# Reading a minibinder interface, mutation by mutation

The target is an unannotated protein from Actinomycetes, or possibly one domain of it. Its binding site combines a strand available for backbone pairing with neighbouring helices and loops.

Target sequence: MVGTARVSREAIPLLRNSKSAAIVNTASVAAIDGIPNRAAYSASKGAVLTLTLAMATDHLSDGIRVNAVNPGTTDTPWVKRLLDQSDDAKTAKSALEARQPMGRLVTPSEIASTIIFLASPLQAAITGTAINVDGGLHSLRIPKK

Starting minibinder, 71 residues: MKKRIHLIDLDTGKRLSKEFDEDTSLKDIVVDLLNIFKALTLVRDYGSGEVLFFIPPNPNNPESSKLEEEQ

In silico complex, binder last:
């Protein structure tokens, strides 16, 4: 069962009386790009995006907005642990950074900024969408040197 | 004034409610949670002023732990 579907069952009854709320899901660029050896992960994140649309549709009349973020590769403690386990952590980190057009990893702060933006009541016209926070990984084609 | 925040772990069913100082930035809380959990859902109820975080199946799921390393 997709964990985000359980959010709908758990959260919506709590919110119906408010008639004013925002929901921001975490998906991934893996939901919208083919990434090797990530089939089950990509499928689960694709389901998050589809569920975001369905929730936004079903709860629009309740004053509930539903959106998602699609992070790229993000600088987190578990990425650091994976790099520390490699024979050459510096080269492995450079390879991860080079995959993103902006040339570095996304930060948790950058993801959080977008989550907070989508959750702001000032964004009343934004619902049923996903914002890529990926340094251009999904959409930009940068010629190699 | 304190902010009331709820954390619901969907894998275990555990729920925590904590109050934070008024000065605590919601963004800073999200940053802290993103350093602990690989994914979250934020729910912000404007009527009550409450904020809920739902944590999907935890980082012990090997497939969910691969988000930050592409192969």

All structures and outcomes here are computed, and only experiments could confirm the effects on binding.

At the start, the binder's third strand pairs with the target strand from A22 to T26, while its first helix lies along the target helix from P108 to I116. Each round mutates the current lead, the best design so far.

## Round 1: K27S

Q: What happens when K27S shortens a lysine in the binder's first helix?

A: The modelled interface holds steady. K27 hydrogen-bonds to target S109 and S113, whereas serine only grazes target A112 and I116. Those bonds apparently add little, perhaps because water serves exposed polar groups just as well. The starting design remains the current lead.

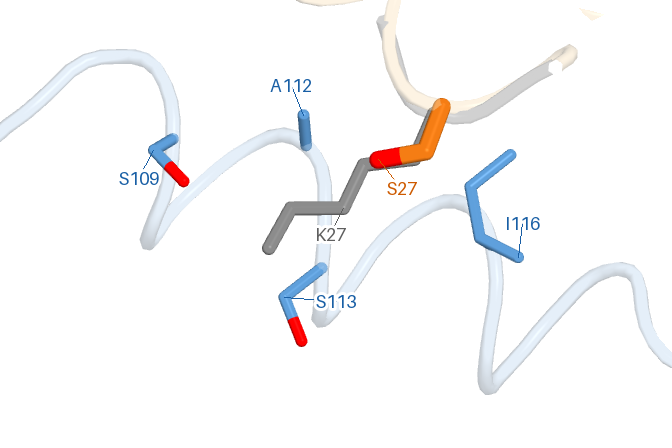
K27S beside target S109, A112, S113 and I116, with the old side chain gray, the new one orange and target residues blue. Dashes in these pictures mark polar contacts in a single prediction; the discussion ignores those that don't recur across predictions.

## Round 2: V30T

Q: How does V30T, a turn further along that helix, fare?

A: The modelled interface improves. Threonine keeps valine's contact with target A112 and adds target I115, while binder G47 gains a backbone hydrogen bond to target S18. Threonine has valine's branched shape and its hydroxyl finds no target partner, so the benefit may lie in how the helix settles. V30T is carried forward.

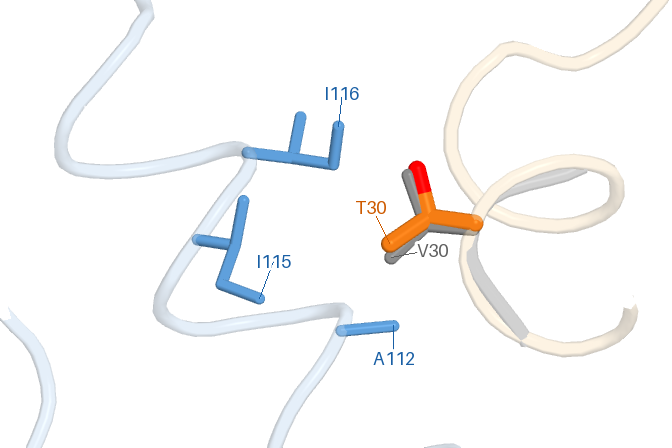
V30T with target A112, I115 and I116.

## Round 3: L26R+K27T+L40N

Q: What does L26R+K27T+L40N do across the first helix and third strand?

A: The modelled interface deteriorates sharply, and the mutations are dropped. Arginine brings a charge against hydrophobic target I116, threonine lacks the lysine's hydrogen bonds, and N40 keeps only part of the backbone bonding to target T26. Binder L34 also leaves target I111 and A112. Since K27S is tolerated, replacing the leucines with polar residues is the likelier cause.

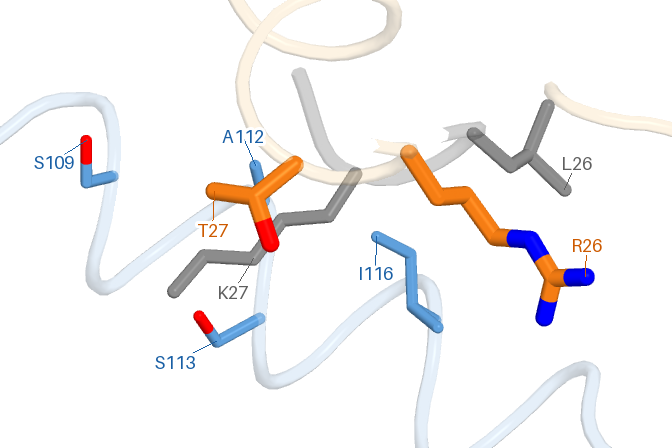
K27T and L26R with target S109, A112, S113 and I116.

## Round 4: V43A+D45F+G47K

Q: What follows from V43A+D45F+G47K, in the third strand and the loop beyond?

A: A large deterioration of the modelled interface follows. Alanine gives up valine's fit against target L15 and I23. Phenylalanine reaches target L14 and L15, and lysine meets target K19, but the hydrogen bonds from binder D45 and G47 to target S18 vanish. The added bulk seems not to repay these losses, although no single mutation can be blamed. The current lead stands.

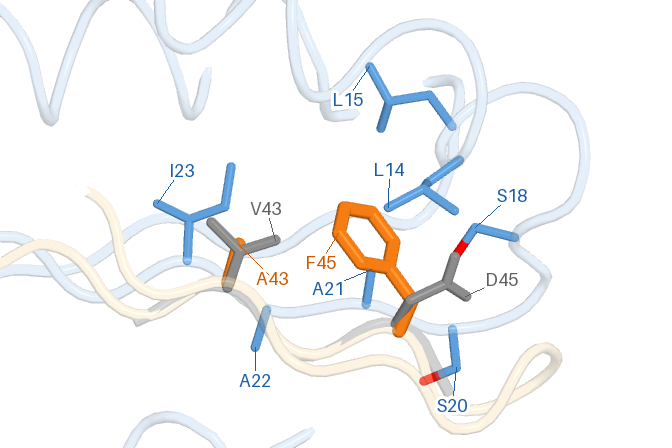
D45F and V43A with target L14, L15, S18 and I23.

## Round 5: T12S+L40I+Y46N

Q: And T12S+L40I+Y46N, which alters the third strand and two loops?

A: The modelled interface improves, and all three join V30T in the current lead. S12 brushes target R6, while I40 keeps the backbone bonds to target T26 and adds a hydrophobic contact with target I115. N46 trades tyrosine's hydrogen bond to target R65 for one to target S20. Elsewhere, binder I8 meets target E10, and binder D11 makes a backbone bond to target R6. This round alone cannot divide the credit.

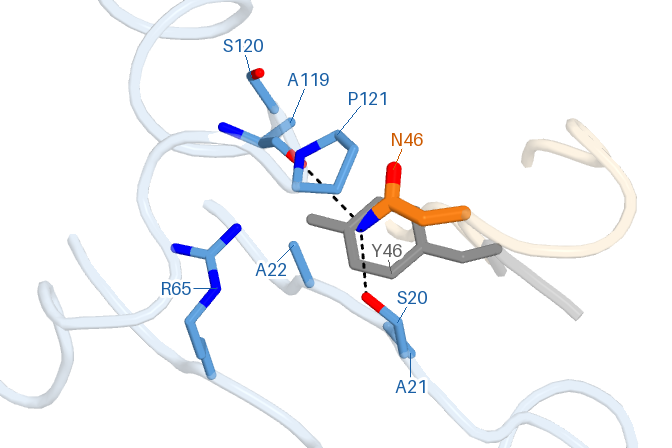
Y46N with target S20, R65, A119 and P121.

## Round 6: T41N

Q: What comes of T41N, one polar residue for another in the third strand?

A: The modelled interface deteriorates severely, so threonine stays. Asparagine still touches target V7 and N25, but its hydrogen bond goes to the backbone of target T26 instead of to N25. The binder shifts, and its I40 loses backbone pairing with that same T26. The new amide may be competing with the strand pairing.

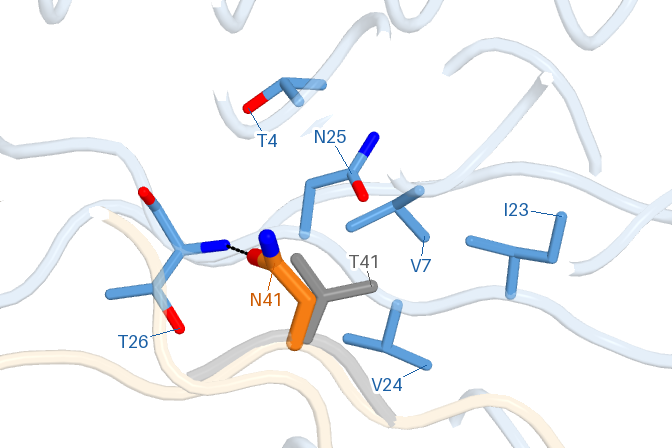
T41N with target V7, N25 and T26.

## Round 7: V31A+G47D+E68K

Q: How does the design respond to V31A+G47D+E68K, in the first helix and two loops?

A: The modelled interface is about as good as before. Alanine keeps target S109 but lets go of target P108, aspartate bonds to the backbone of target K19, and binder position 68 has no lasting target contact either way. The effects may be small or may cancel. None is kept.

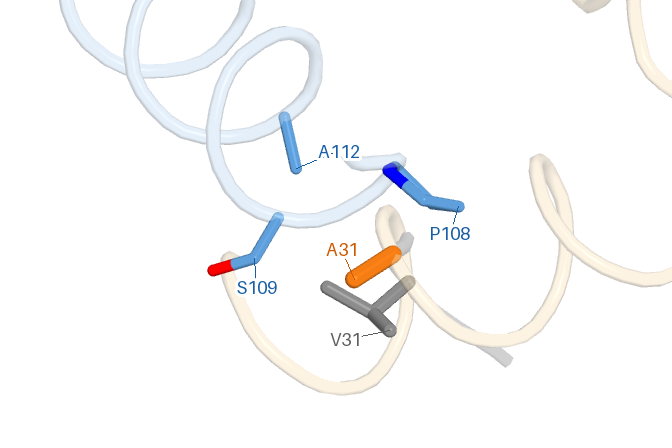
V31A with target P108, S109 and A112.

## Round 8: T41F

Q: What if T41F puts an aromatic ring on the third strand?

A: The modelled interface deteriorates. Phenylalanine retains target V7 and N25 and reaches target V48, but cannot hydrogen-bond to N25. Binder F54 also loses target A11. Both replacements for T41 forfeit the N25 bond, which suggests that it matters. T41 is retained.

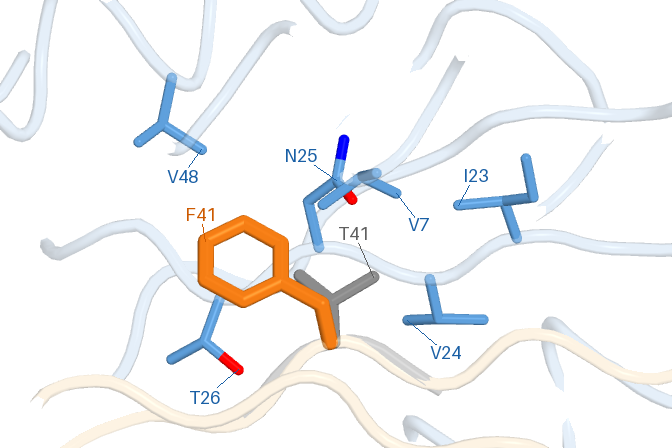
T41F with target V7, N25 and V48.

## Round 9: I8L+L26K+N35D

Q: Where does I8L+L26K+N35D, in the first strand and first helix, take the design?

A: It makes the modelled interface much worse and is discarded. L8 still meets target E10, D35 moves from target P108 to P77, and K26 only skims target I116. Binder T30 also loses target I115. As in round 3, a charge replaces L26 beside a hydrophobic patch, a plausible cause that neither round isolates.

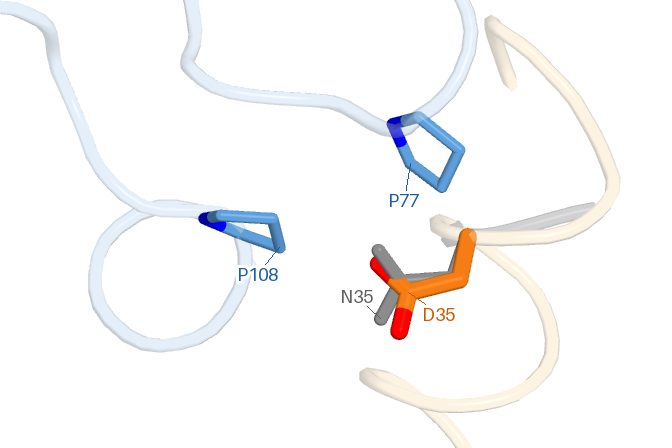
N35D with target P77 and P108.

## Round 10: D45N

Q: What happens when D45N removes a charge at the end of the third strand?

A: The modelled interface deteriorates steeply. Aspartate's hydrogen bond to target S18 gives way to a contact with target L15. Binder N46 loses its bond to the backbone of target A119, and binder I8 and D11 part from target E10 and R6. A carboxylate accepts hydrogen bonds more strongly than an amide, so it may anchor this end of the strand. D45 stays.

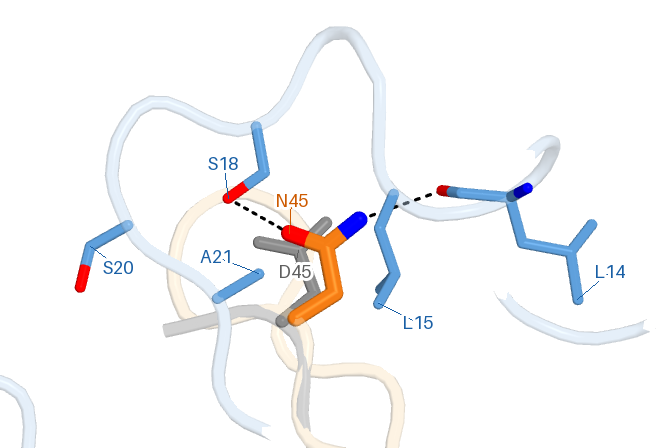
D45N with target L15, S18 and S20.

## Round 11: K27F+N35I+I40Q

Q: What about K27F+N35I+I40Q, which makes the first helix greasier and the third strand more polar?

A: The modelled interface comes out level, and the current lead is unchanged. F27 rests against target S109, A112 and S113 without hydrogen bonds, and I35 spans target P77 and P108. Q40 keeps the backbone bonds to target T26 but loses target I115, which binder L34 picks up. Gains and losses may balance.

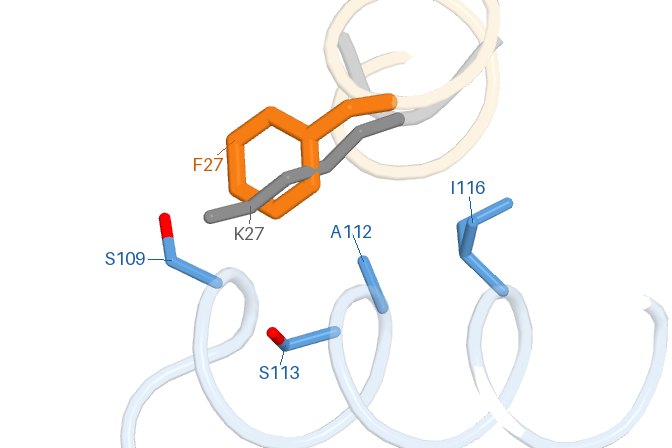
K27F with target S109, A112, S113 and I116.

## Round 12: G47D

Q: What does the loop mutation G47D do by itself?

A: It leaves the modelled interface no better and no worse. Glycine makes only glancing contact, whereas aspartate hydrogen-bonds to target S18 and the backbone of target K19. The cost of stripping water from the charge may offset these bonds. Glycine remains.

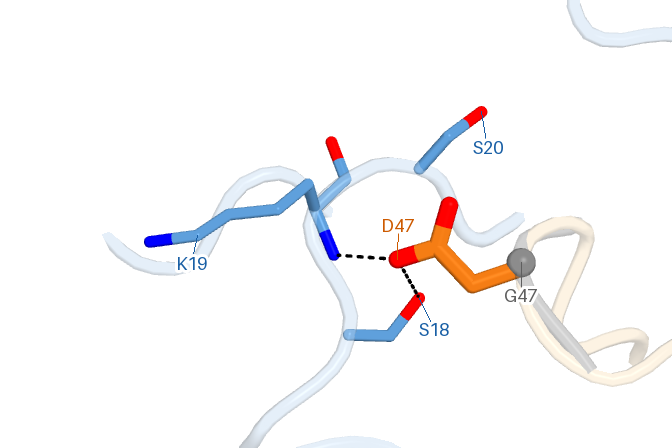
G47D with target S18, K19 and S20.

## Round 13: R44N

Q: How does R44N, in the third strand, turn out?

A: The modelled interface deteriorates greatly, and arginine is kept. Backbone pairing with target A22 survives, but N44 now bonds to the backbone of target A119 while binder N46 loses its own bond there. The asparagines may be competing, and asparagine's low preference for strands could add to the cost.

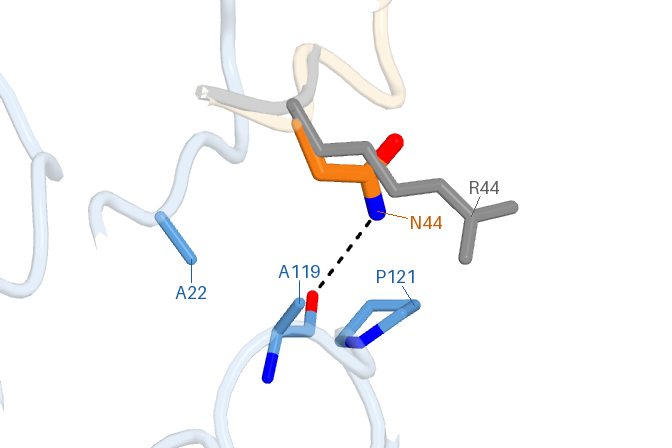
R44N with target A22, A119 and P121.

## Round 14: K38E

Q: What results when K38E reverses a charge in the loop after the first helix?

A: There is no real change in the quality of the modelled interface. Glutamate lies against target W78 as lysine does, suggesting that the contact relies on the side chain's carbon stem more than its charge. The mutation is not adopted.

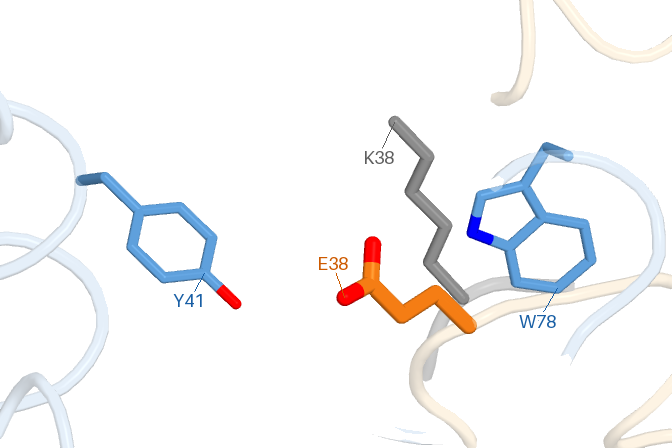
K38E with target Y41 and W78.

## Round 15: I36V+D45P+F54Y

Q: What is the effect of I36V+D45P+F54Y, in the first helix and the third and fourth strands?

A: The modelled interface deteriorates, so the current lead stands. V36, like isoleucine, hardly reaches target W78, and Y54 loses target E10. Proline replaces aspartate's side-chain bond to target S18 with a backbone one, while binder N46 loses its bonds to the backbones of target S20 and A119. Given round 10, D45P is a reasonable but unproven suspect.

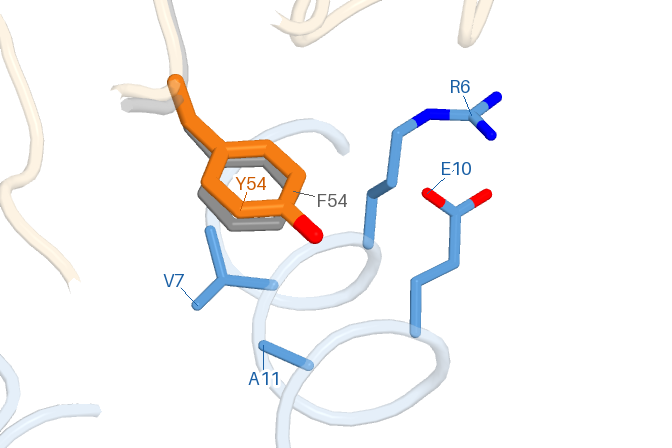
F54Y with target R6, V7, E10 and A11.

## Round 16: N46Y

Q: What if N46Y restores the original loop tyrosine?

A: The modelled interface deteriorates. Tyrosine regains the hydrogen bond to target R65 but gives up the side-chain bond to target S20. The binder shifts, separating its I8 from target E10 and its D11 from target R6. This suggests that Y46N contributes to the gain in round 5, perhaps because the smaller residue lets the whole binder sit better. N46 stays.

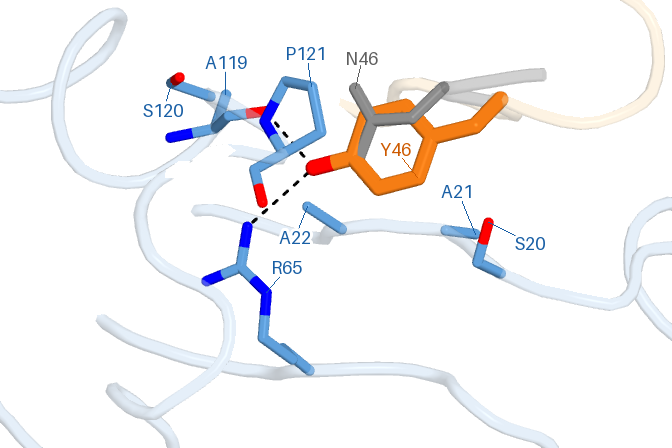
N46Y with target S20, R65, A119 and P121.

## Round 17: R44I

Q: How does the third strand take to R44I?

A: The modelled interface holds its level. Isoleucine keeps the backbone pairing with target A22 and adds side-chain contact there. It suits strands and cannot compete for hydrogen bonds, which may explain its difference from asparagine. The charge appears dispensable, though the current lead keeps R44.

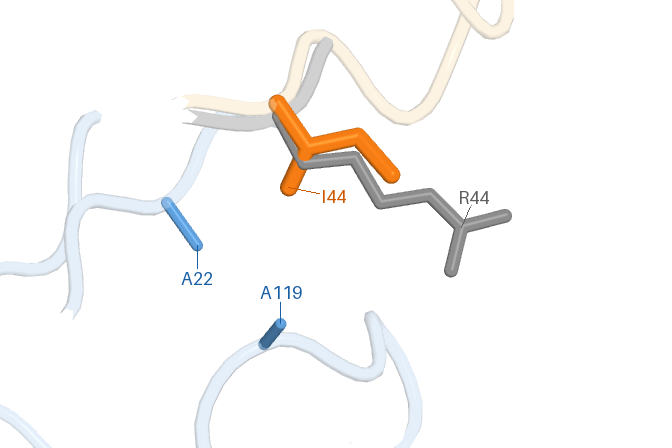
R44I with target A22 and A119.

## Round 18: D11V+K38R+R44I

Q: What happens with D11V+K38R+R44I, which joins that strand mutation to two in loops?

A: Once more the modelled interface is essentially on a par, and nothing is carried forward. V11 preserves the backbone bond to target R6, and I44 again contacts target A22. Binder R38 stays against target W78 and comes near the target's own R38, a meeting of like charges with no evident net cost.

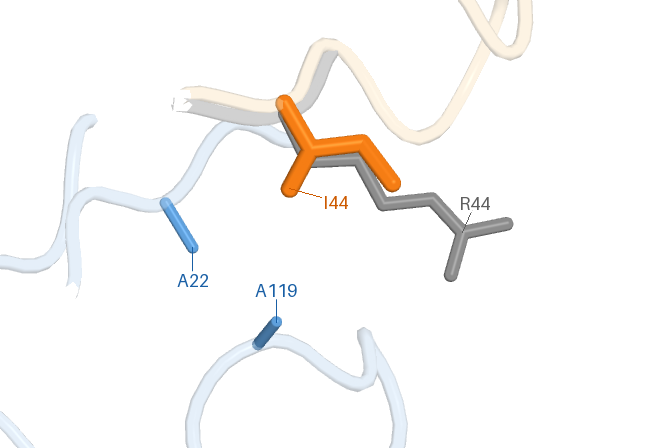
R44I, as part of the combined mutation, with target A22 and A119.

## What this target wants

The best design overall is the lead from round 5, T12S+V30T+L40I+Y46N, whose modelled interface improves on the starting one.

Final sequence: MKKRIHLIDLDSGKRLSKEFDEDTSLKDITVDLLNIFKAITLVRDNGSGEVLFFIPPNPNNPESSKLEEEQ

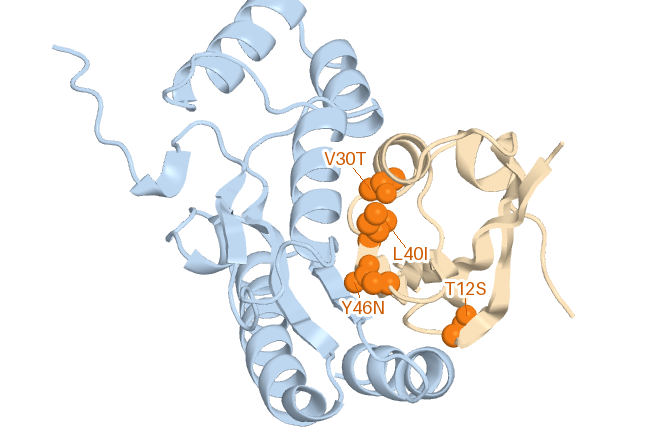
The final complex, with the target pale blue, the binder pale orange and side chains that differ from the start as orange spheres.

The predictions favor a binder strand, positions 40 to 44, paired with target T26, V24 and A22. Alongside it they favor particular small polar side chains: T41 for target N25, D45 for target S18, and N46 for target S20 and the backbone of target A119.

Against the target helix bearing A112, I115 and I116, they favor uncharged residues: threonine over valine at binder position 30, and probably leucine at 26. Binder L34, I40, L42 and V43 supply further hydrophobic contact, though none is tested alone. Binder positions 27, 38 and 47 are more forgiving, and 44 accepts arginine or isoleucine.

The predictions disfavor asparagine at binder positions 41, 44 and 45, the aromatic residues tried at 41 and 46, and probably a positive charge at 26. Extra contacts alone do not predict tighter binding, especially when they displace the hydrogen bonds around the paired strand.